# A minibinder for a Chloroflexota GNAT acetyltransferase

The target is a GNAT family N-acetyltransferase from Chloroflexota, possibly one domain of a larger protein. Its binding site spans a charged helical face, several strands and the surrounding loops. The binder has 94 residues, forming four helices and a C-terminal tail.

Target sequence: MTWGSRRCVMEVRRIRADEGAALREVRLRALRLAPEAFHTTLDEASLHPEAEWHDRAARGASGAYEAMFVVDRGGGLLGGMIYTNALADPPHDAFISSMYLDEDLRGGGMADALMQAAESWARAMGSPRVELWASYGNQRARRFYERHGYVLGGVDEPWERGGGSSLYVKDLESEVRAAD

Starting binder: ESLYELFLKYARKNPELTRKVLAEFHRLFRDFRRGDDSGLSFEKLKERFEEIVERFLERLDERSGLSPEEKEKLRRYFRQYLEDLLDFHNFFFQ

Here is the predicted structure of the unmutated complex.
Amino acid sequence: MTWGSRRCVMEVRRIRADEGAALREVRLRALRLAPEAFHTTLDEASLHPEAEWHDRAARGASGAYEAMFVVDRGGGLLGGMIYTNALADPPHDAFISSMYLDEDLRGGGMADALMQAAESWARAMGSPRVELWASYGNQRARRFYERHGYVLGGVDEPWERGGGSSLYVKDLESEVRAAD
Amino acid sequence: ESLYELFLKYARKNPELTRKVLAEFHRLFRDFRRGDDSGLSFEKLKERFEEIVERFLERLDERSGLSPEEKEKLRRYFRQYLEDLLDFHNFFFQ
């Protein structure tokens, strides 16, 4: 007898409302592995009750003003995330934060897919621009954003826990006209 | 009832007020990122954010009535919101 096998499919998709536990796990892993990347500390996040992670997943899954996209590793595991926030009426600049991708998933197009999902959502909201911050010391990330059309916004933020970050900005309106 | 469902309940009753408070948050973070607040620190950003939240809750209470429990739940909702917005991005491409 031959057993059927299920193909493991890794994909970028919007988070689901029932993924609070999975969100907690990937968020705490990101905080442990890259603490300089986040304002929130691992200690702070570890103290949040389970109900709070459920609320965060629900906001990301169906929020009118925010969305979270994730890399689905299969088996109930998430391998990456990106958070975006925007207003549609009146339209406001979108803001991207909390971007993370597991090390073994880097360099294979997953980061591109996360960014594209967040930007597509921001465009659907009518945002004229997307803003994000990139660490000074992370030249690969900065080149990634520049490849995606982000340019320096001329503002730097010294980070209390070391290093600093630069504001990057992408104008979504000029891309629409250029594509015509 | 989750914190998000509670927020939605009052946001639907008060759409203009909700849009205004979210726009105030976006302006605050834009100004912080662009250096518009002279001497601004991370701690001052949090202080300004909490002031905006308290004014919003006061206006909601005036228009729709809020129990003390509902006010505290909405404060917790906005603390989560702030954490998500403040997790600035240092994506690593090792």
């Amino acid at each position: 007898m031959t057993w059927g096998s299920r193909r493991c499919v890794m994909e970028v998709r919007r988070i689901r409302a029932d993924e609070g536990a999975a969100l907690r796990e990937v968020r705490l892993r990101a905080l442990r592995l890259a603490p300089e990347a986040f304002h929130t500390t691992l200690d702070e996040a570890s103290l949040h009750p389970e109900a709070e992670w459920h609320d965060r997943a629900a906001r990301g899954a169906s929020g009118a003003y925010e969305a979270m996209f994730v890399v689905d590793r299969g088996g109930g595991l998430l391998g990456g995330m990106i958070y975006t926030n925007a207003l549609a009426d009146p339209p406001h600049d979108a803001f991207i934060s909390s971007m993370y991708l597991d090390e073994d998933l880097r360099g294979g197009g997953m980061a591109d897919a996360l960014m594209q999902a967040a930007e597509s959502w921001a465009r659907a909201m009518g945002s004229p621009r997307v803003e994000l911050w990139a660490s000074y010391g992370n030249q690969r990330a900065r080149r990634f954003y520049e490849r995606h059309g982000y340019v320096l916004g001329g503002v730097d933020e010294p980070w209390e826990r070391g290093g600093g970050s630069s504001l990057y900005v992408k104008d979504l309106e000029s891309e629409v006209r250029a594509a015509d | 009832e989750s914190l998000y469902e509670l927020f939605l309940k009052y946001a639907r009753k008060n759409p203009e007020l909700t849009r205004k408070v979210l726009a105030e948050f976006h302006r605050l973070f834009r100004d912080f990122r662009r250096g518009d607040d002279s001497g601004l620190s991370f701690e001052k950003l949090k202080e300004r954010f909490e002031e905006i939240v308290e004014r919003f809750l006061e206006r909601l209470d005036e228009r729709s009535g809020l129990s003390p429990e509902e006010k505290e739940k909405l404060r917790r909702y906005f603390r989560q919101y702030l954490e998500d917005l403040l997790d600035f991005h240092n994506f690593f491409f090792q």

All structures and effects described here are computed predictions, with no binding measurements behind them. Each trial changes binder residues in the best design so far and is judged against that design.

## The binder's ends and flanking helices

Trial 1 combines Leu3→Ala, Phe32→Trp and Phe93→Asn. Leu3 in helix 1 rests on target Asp55, Phe32 in helix 2 on target Glu157, and Phe93 in the tail on target Ala111, Arg140, Ala141 and Phe144. The modelled interface improves, and all three changes are carried forward. The new side chains only graze the target, but binder Ser2 gains a hydrogen bond to target Asp55 and binder Phe29 settles on target Phe95. The benefit may come from this resettling, and no single change can be credited.

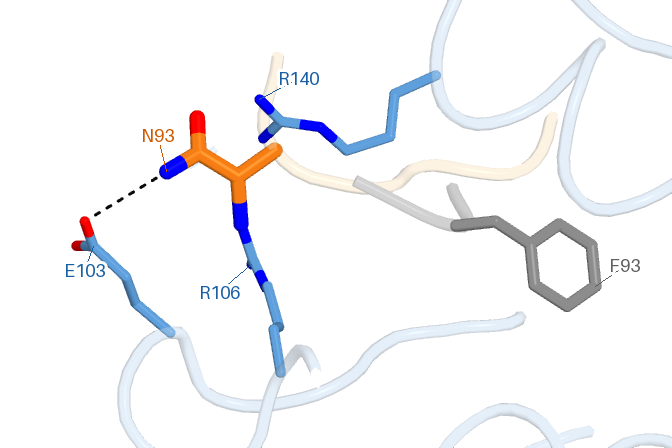
Phe93→Asn near target Glu103, Arg106 and Arg140, with the designs superimposed, the old side chain gray, the new one orange and target residues blue. Dashes in these pictures mark polar contacts in a single prediction; the discussion ignores those that don't recur across predictions.

Trial 2 makes Tyr4→Lys, Ala23→Ser and Phe42→Asp. Tyr4 lies against target Asp55, Ala58 and Arg59, Ala23 brushes target Asp89, and Phe42 in helix 3 leans on target His39. Predicted affinity is far lower. The binder has no reliable placement, so new contacts cannot be read. Replacing two packed rings with charges is a plausible cause.

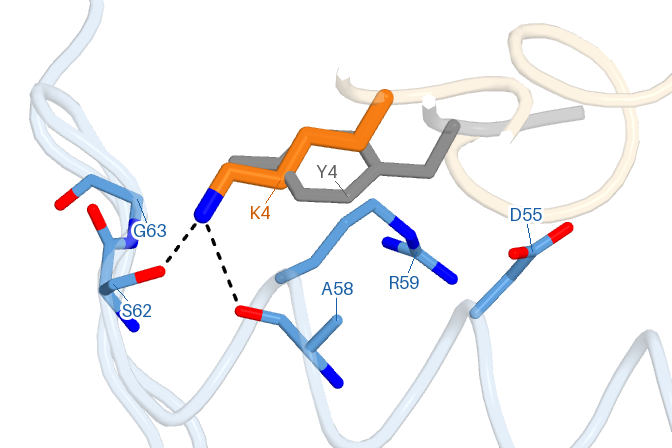
Tyr4→Lys beside target Asp55, Ala58 and Arg59.

Trial 3 brings Ala3→Asn, Arg33→Pro and Tyr77→Asp. Ala3 skims target Asp55, and Tyr77 in helix 4 rests on target Arg59. Arg33 in helix 2 lies across target Phe95 and Trp133 and forms a salt bridge with target Glu131. The modelled interaction gets much weaker, and the binder's position becomes uncertain. Proline cannot make that bridge and tends to break helices, though the other changes may contribute.

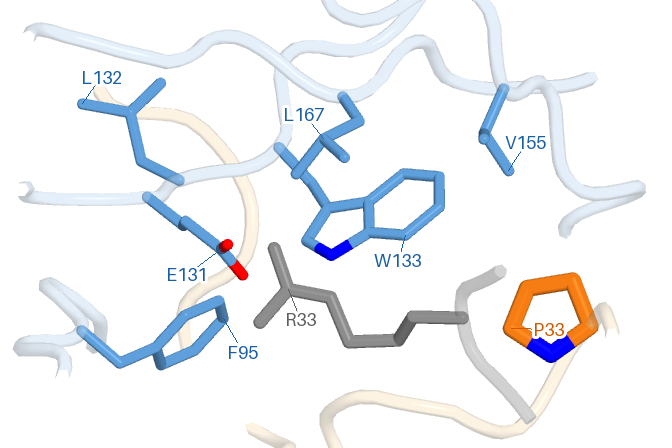
Arg33→Pro, with the designs superimposed, near target Phe95, Glu131 and Trp133.

## Helix 4 and the charged face

Trial 4 is Gln80→Leu alone. This helix 4 glutamine sits against target Glu52 and Arg56 and hydrogen-bonds to target Asp55. Predicted affinity is lower. Leucine keeps the packing and reaches target His48, but makes no hydrogen bond. A purely nonpolar side chain probably fits poorly among these charges.

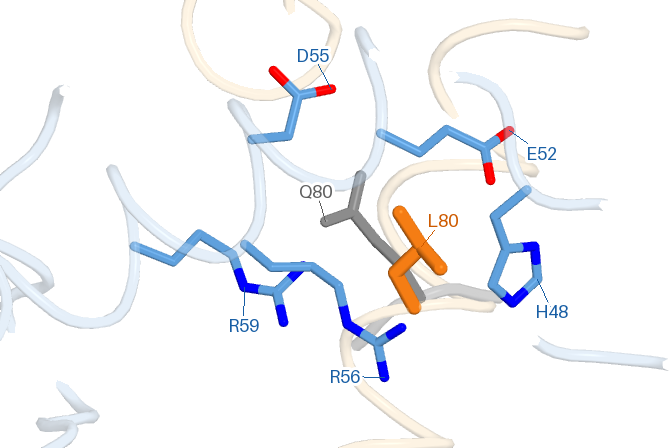
Gln80→Leu among target His48, Glu52, Asp55 and Arg56.

Trial 5 makes Glu83→Trp, one turn along. The glutamate hydrogen-bonds to target His48 and pairs with target Arg56, although target Glu52 is close by. The modelled interface deteriorates sharply. Tryptophan hydrogen-bonds to target Thr40 and spreads over target Ala45, His48, Trp53 and Arg56. The extra packing apparently cannot replace the salt bridge.

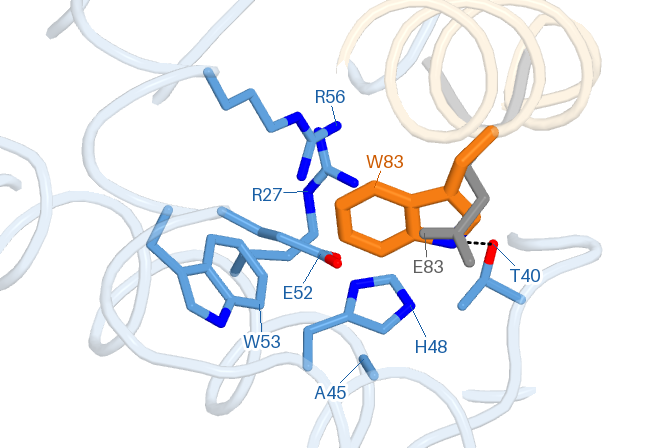
Glu83→Trp near target Thr40, His48, Trp53 and Arg56.

Trial 6 joins Phe42→Tyr, Glu83→Tyr and Asp87→Pro. Phe42 touches target His39, and Glu83 holds target His48 and Arg56. Asp87, at the start of the tail, pairs with target Arg27 and hydrogen-bonds to target His39, Thr40 and Ser98. The modelled interaction gets far weaker. Tyr42 has no lasting contact, Tyr83 only packs, and Pro87 just leans on target His39. Losing both acids' polar contacts is the likely cost.

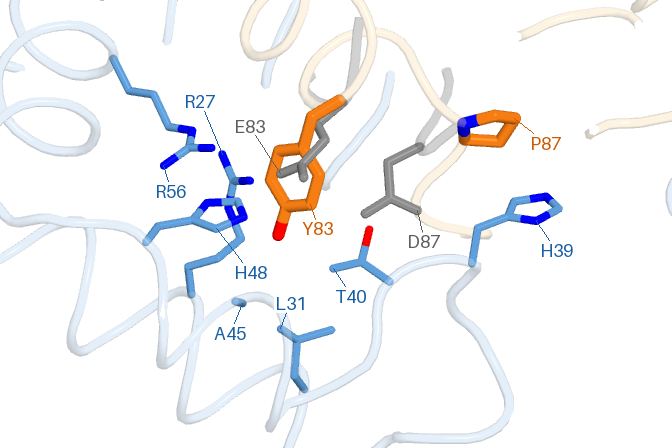
Glu83→Tyr and Asp87→Pro near target Arg27, His39, His48 and Arg56.

## The tail and the central strands

Trial 7 makes Arg33→His, Glu83→Met and Phe92→Leu. Arg33 and Glu83 pair with target Glu131 and Arg56 respectively, while Phe92 in the tail rests on target Ala141 and Phe144. Predicted affinity is much lower. Leu92 still occupies its patch, but His33 keeps only target Trp133 and Met83 hardly reaches the target. The lost salt bridges, including binder Asp84's to target Arg27, seem the likelier cause.

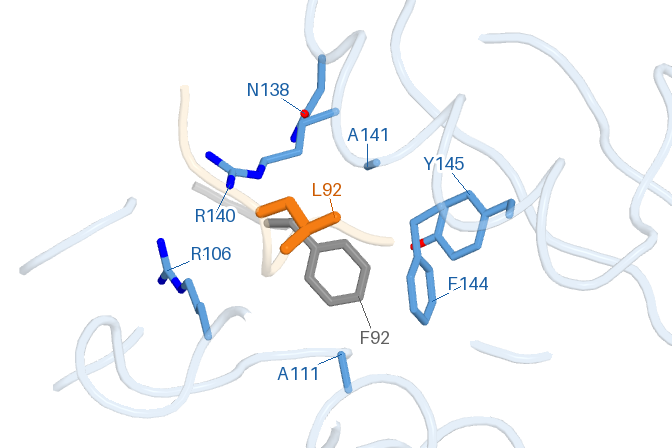
Phe92→Leu against target Arg140, Ala141 and Phe144.

Trial 8 combines Ser2→Glu, Asp87→Glu and Phe91→Leu. Ser2 hydrogen-bonds to target Asp55, Asp87 pairs with target Arg27, and Phe91 lightly touches target Met99, Tyr100 and their surroundings. The modelled interface deteriorates. Leu91 packs against target Met99, Ala111 and Phe144, but Glu2 puts a like charge beside target Asp55, and Glu87 loses the salt bridge and hydrogen bonds. Position 87 may need aspartate's shorter reach as well as its charge.

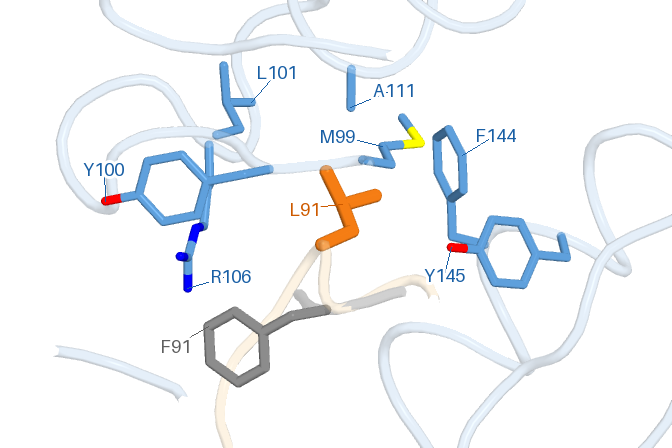
Phe91→Leu near target Met99, Ala111 and Phe144.

Trial 9 brings Phe29→Leu, Leu85→Lys and Asn93→Gln. Phe29 in helix 2 rests on target Phe95, Leu85 in helix 4 grazes target Tyr83, Asn85, Phe95 and Ser97, and Asn93 brushes target Arg106. Predicted affinity is about the same, and the changes are not kept. Leu29 loses steady contact, Lys85 hydrogen-bonds to target Tyr83, and Gln93 meets target Ala34. Gains and losses may cancel.

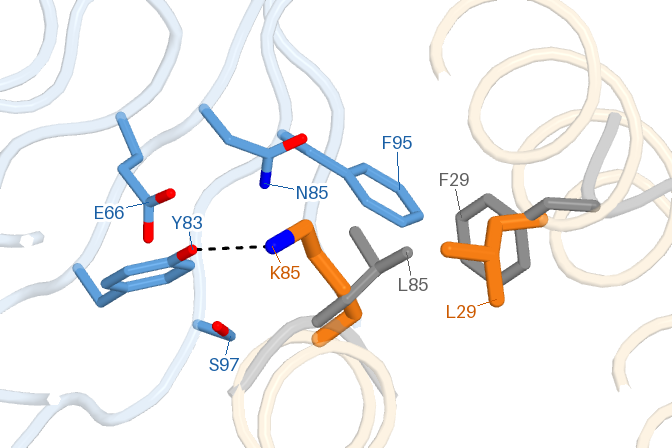
Leu85→Lys and Phe29→Leu near target Tyr83, Asn85 and Phe95.

## Around the target's Asp55 and Arg27

Trial 10 makes Tyr4→Met, Gln80→Ser and Leu85→Met. Tyr4 covers target Ala58 and Arg59, Gln80 hydrogen-bonds to target Asp55, and Leu85 just reaches the strands. The modelled interaction holds roughly steady, and the best design so far stands. Met4 packs on target Ala58, Arg59 and Ser62, Ser80 hydrogen-bonds to target Arg59, and Met85 lies on target Tyr83, Asn85 and Phe95. Each substitute seems to do a similar job to its predecessor.

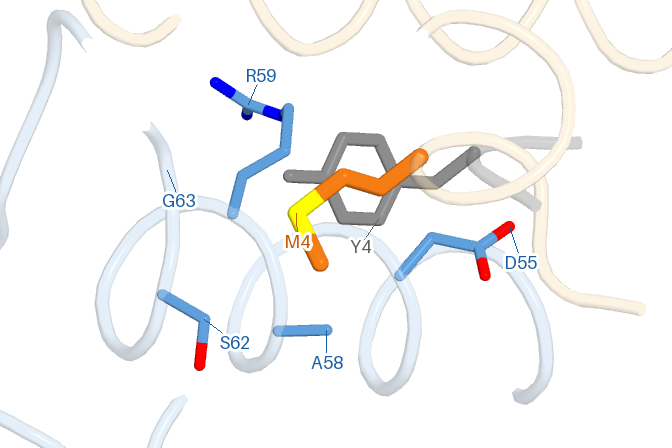
Tyr4→Met beside target Ala58, Arg59 and Ser62.

Trial 11 joins Arg33→Glu, Phe42→Ser and Asp87→Gln. The original residues engage target Glu131, His39 and Arg27, respectively. Predicted affinity is far lower, with no dependable binding arrangement. Reversing the charge that faced target Glu131 while neutralizing the partner of target Arg27 could explain this, but the effects cannot be separated.

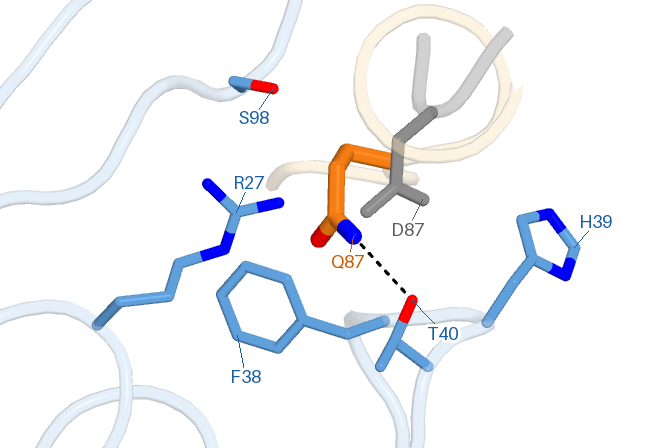
Asp87→Gln near target Arg27, Thr40 and Ser98.

Trial 12 is Tyr4→Glu alone, replacing the ring that lies on target Asp55, Ala58 and Arg59. The modelled interface deteriorates greatly. Glutamate instead contacts target Gly63 and the backbone of target Ala64, and binder Ser2 loses its hydrogen bond to target Asp55. Since methionine is tolerated in trial 10, this patch probably wants a sizeable uncharged side chain, aromatic or not.

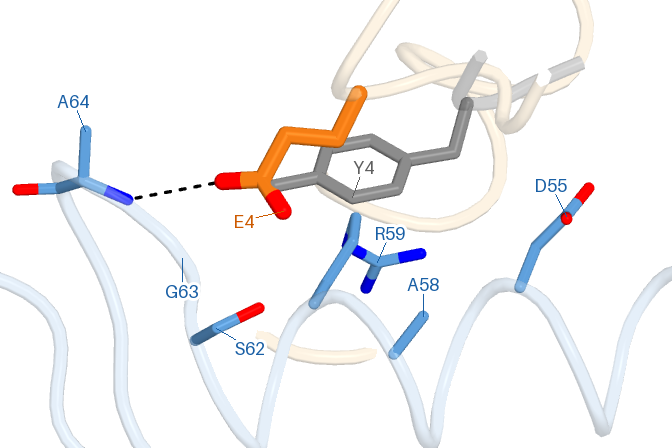
Tyr4→Glu near target Asp55, Arg59, Gly63 and Ala64.

Trial 13 makes Gln80→Arg, at the position between target Glu52, Asp55 and Arg56. Predicted affinity is essentially unchanged, so glutamine stays. Arginine pairs with target Glu52 and hydrogen-bonds to target His48, but sits near the like charge of target Arg56. Binder Arg79 and Glu83 lose their own bonds to target Glu52 and His48, so the newcomer appears merely to take over its neighbors' partners.

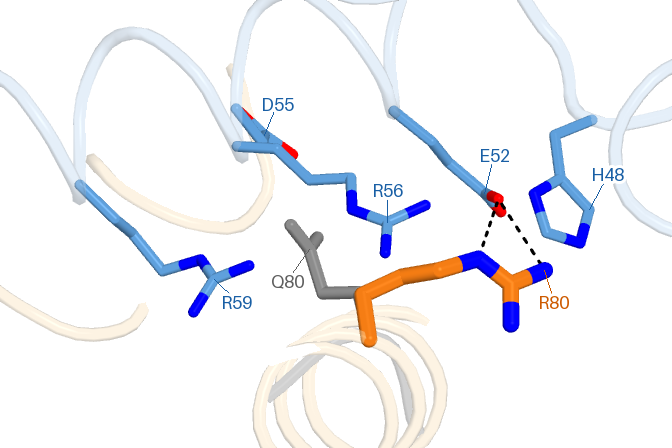
Gln80→Arg among target His48, Glu52 and Arg56.

## The middle of the interface

Trial 14 combines Leu22→Gly, Asp84→Leu and Asn93→Gly. Leu22 in helix 2 and Asn93 only skim target Ala88 and Arg106, whereas Asp84 in helix 4 bridges target Arg27 and Arg59 and rests on target Tyr83. The modelled interaction gets much weaker. Leu84 keeps the packing but neither salt bridge, and the glycines offer little contact. The missing charge is a likely cause, though glycine may also loosen helix 2.

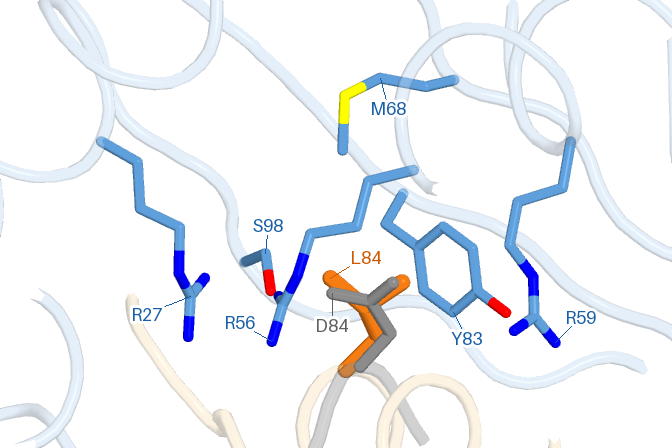
Asp84→Leu near target Arg27, Arg59 and Tyr83.

Trial 15 brings Gln80→Ser, Phe88→Gly and Phe91→Gly. Gln80 bonds to target Asp55, while in the tail Phe88 rests on target Ser97 and Phe91 loosely touches the area around target Met99. The modelled interface is about as good as before, and the changes are set aside. Ser80 again hydrogen-bonds to target Arg59, Gly88 makes backbone hydrogen bonds with target Ala37 and Ser98, and Gly91 barely reaches the target. Backbone bonding may compensate for the missing rings.

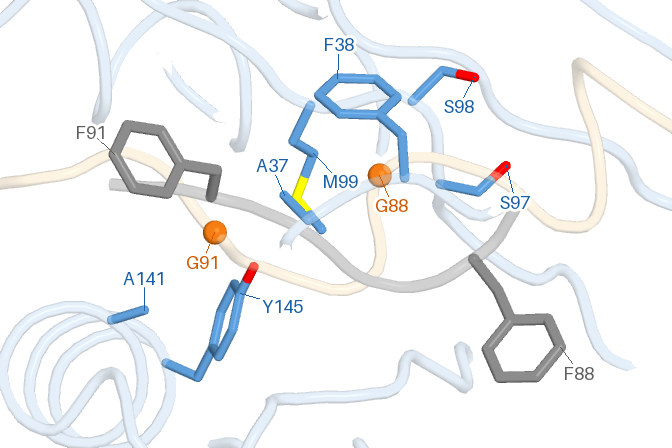
Phe88→Gly and Phe91→Gly near target Ala37, Ser98 and Met99.

Trial 16 makes Gln80→Tyr, Glu83→Ser and Asp84→Val. Between them, the old residues bond to target Arg27, His48, Asp55, Arg56 and Arg59. Predicted affinity is much lower. Tyr80 and Val84 only pack, and Ser83 hydrogen-bonds to target Glu52 and Arg56. Removing both acids probably leaves the target's arginines poorly compensated.

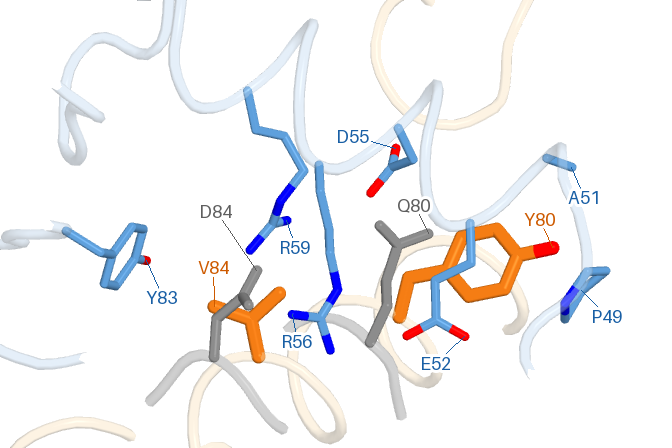
Asp84→Val and Gln80→Tyr near target Glu52, Asp55, Arg56 and Tyr83.

Trial 17 is Tyr81→Ala, at a helix 4 position in light contact with target Arg59, Glu66 and Tyr83. The modelled interaction gets weaker. Alanine only grazes target Arg59, and binder Phe29 leaves target Phe95. The direct contacts explain little, but the ring may brace neighboring binder residues.

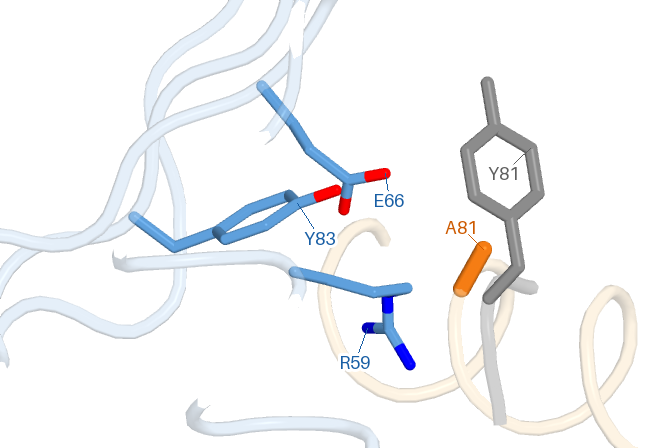
Tyr81→Ala near target Arg59, Glu66 and Tyr83.

Trial 18 makes Phe29→His, changing the helix 2 ring that rests on target Phe95. Predicted affinity is higher, and the change is kept. Histidine packs on the same residue, and the only new feature is binder Asp84 approaching the like charge of target Glu66. These contacts do not explain the gain.

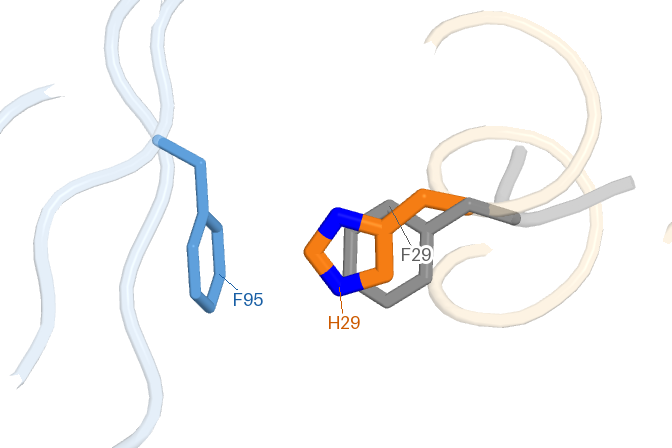
Phe29→His against target Phe95.

## What the target wants from a binder

The best design overall comes from trial 18 and carries Leu3→Ala, Phe29→His, Phe32→Trp and Phe93→Asn. Its modelled interface is confidently placed and much improved over the start.

Final binder: ESAYELFLKYARKNPELTRKVLAEFHRLHRDWRRGDDSGLSFEKLKERFEEIVERFLERLDERSGLSPEEKEKLRRYFRQYLEDLLDFHNFFNQ

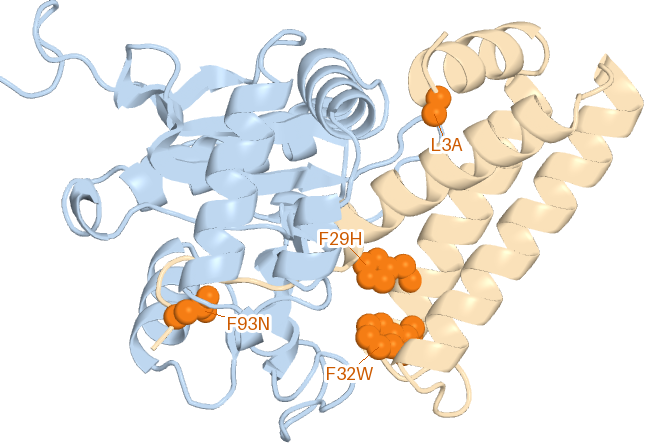
The final complex, with the target pale blue, the binder pale orange and the side chains that differ from the start as orange spheres.

The predictions favor acids at binder positions 83, 84 and 87, facing target Arg56, Arg59 and Arg27, and an arginine at 33 that lies on the strands and pairs with target Glu131. Only Glu83 among these is changed alone, so the others rest on combined trials.

They also favor a large uncharged side chain at binder position 4, a hydrogen-bonding one at 80, tyrosine over alanine at 81, and histidine at 29. Binder position 85 appears tolerant. In the final model, binder Phe91 and Phe92 cover the nonpolar patch around target Ala111 and Phe144, although the rings at binder positions 88 and 91 seem replaceable.

The changes to avoid, by these predictions, are an acid at binder position 4, leucine at 80, and any that trade the central salt bridges for extra packing.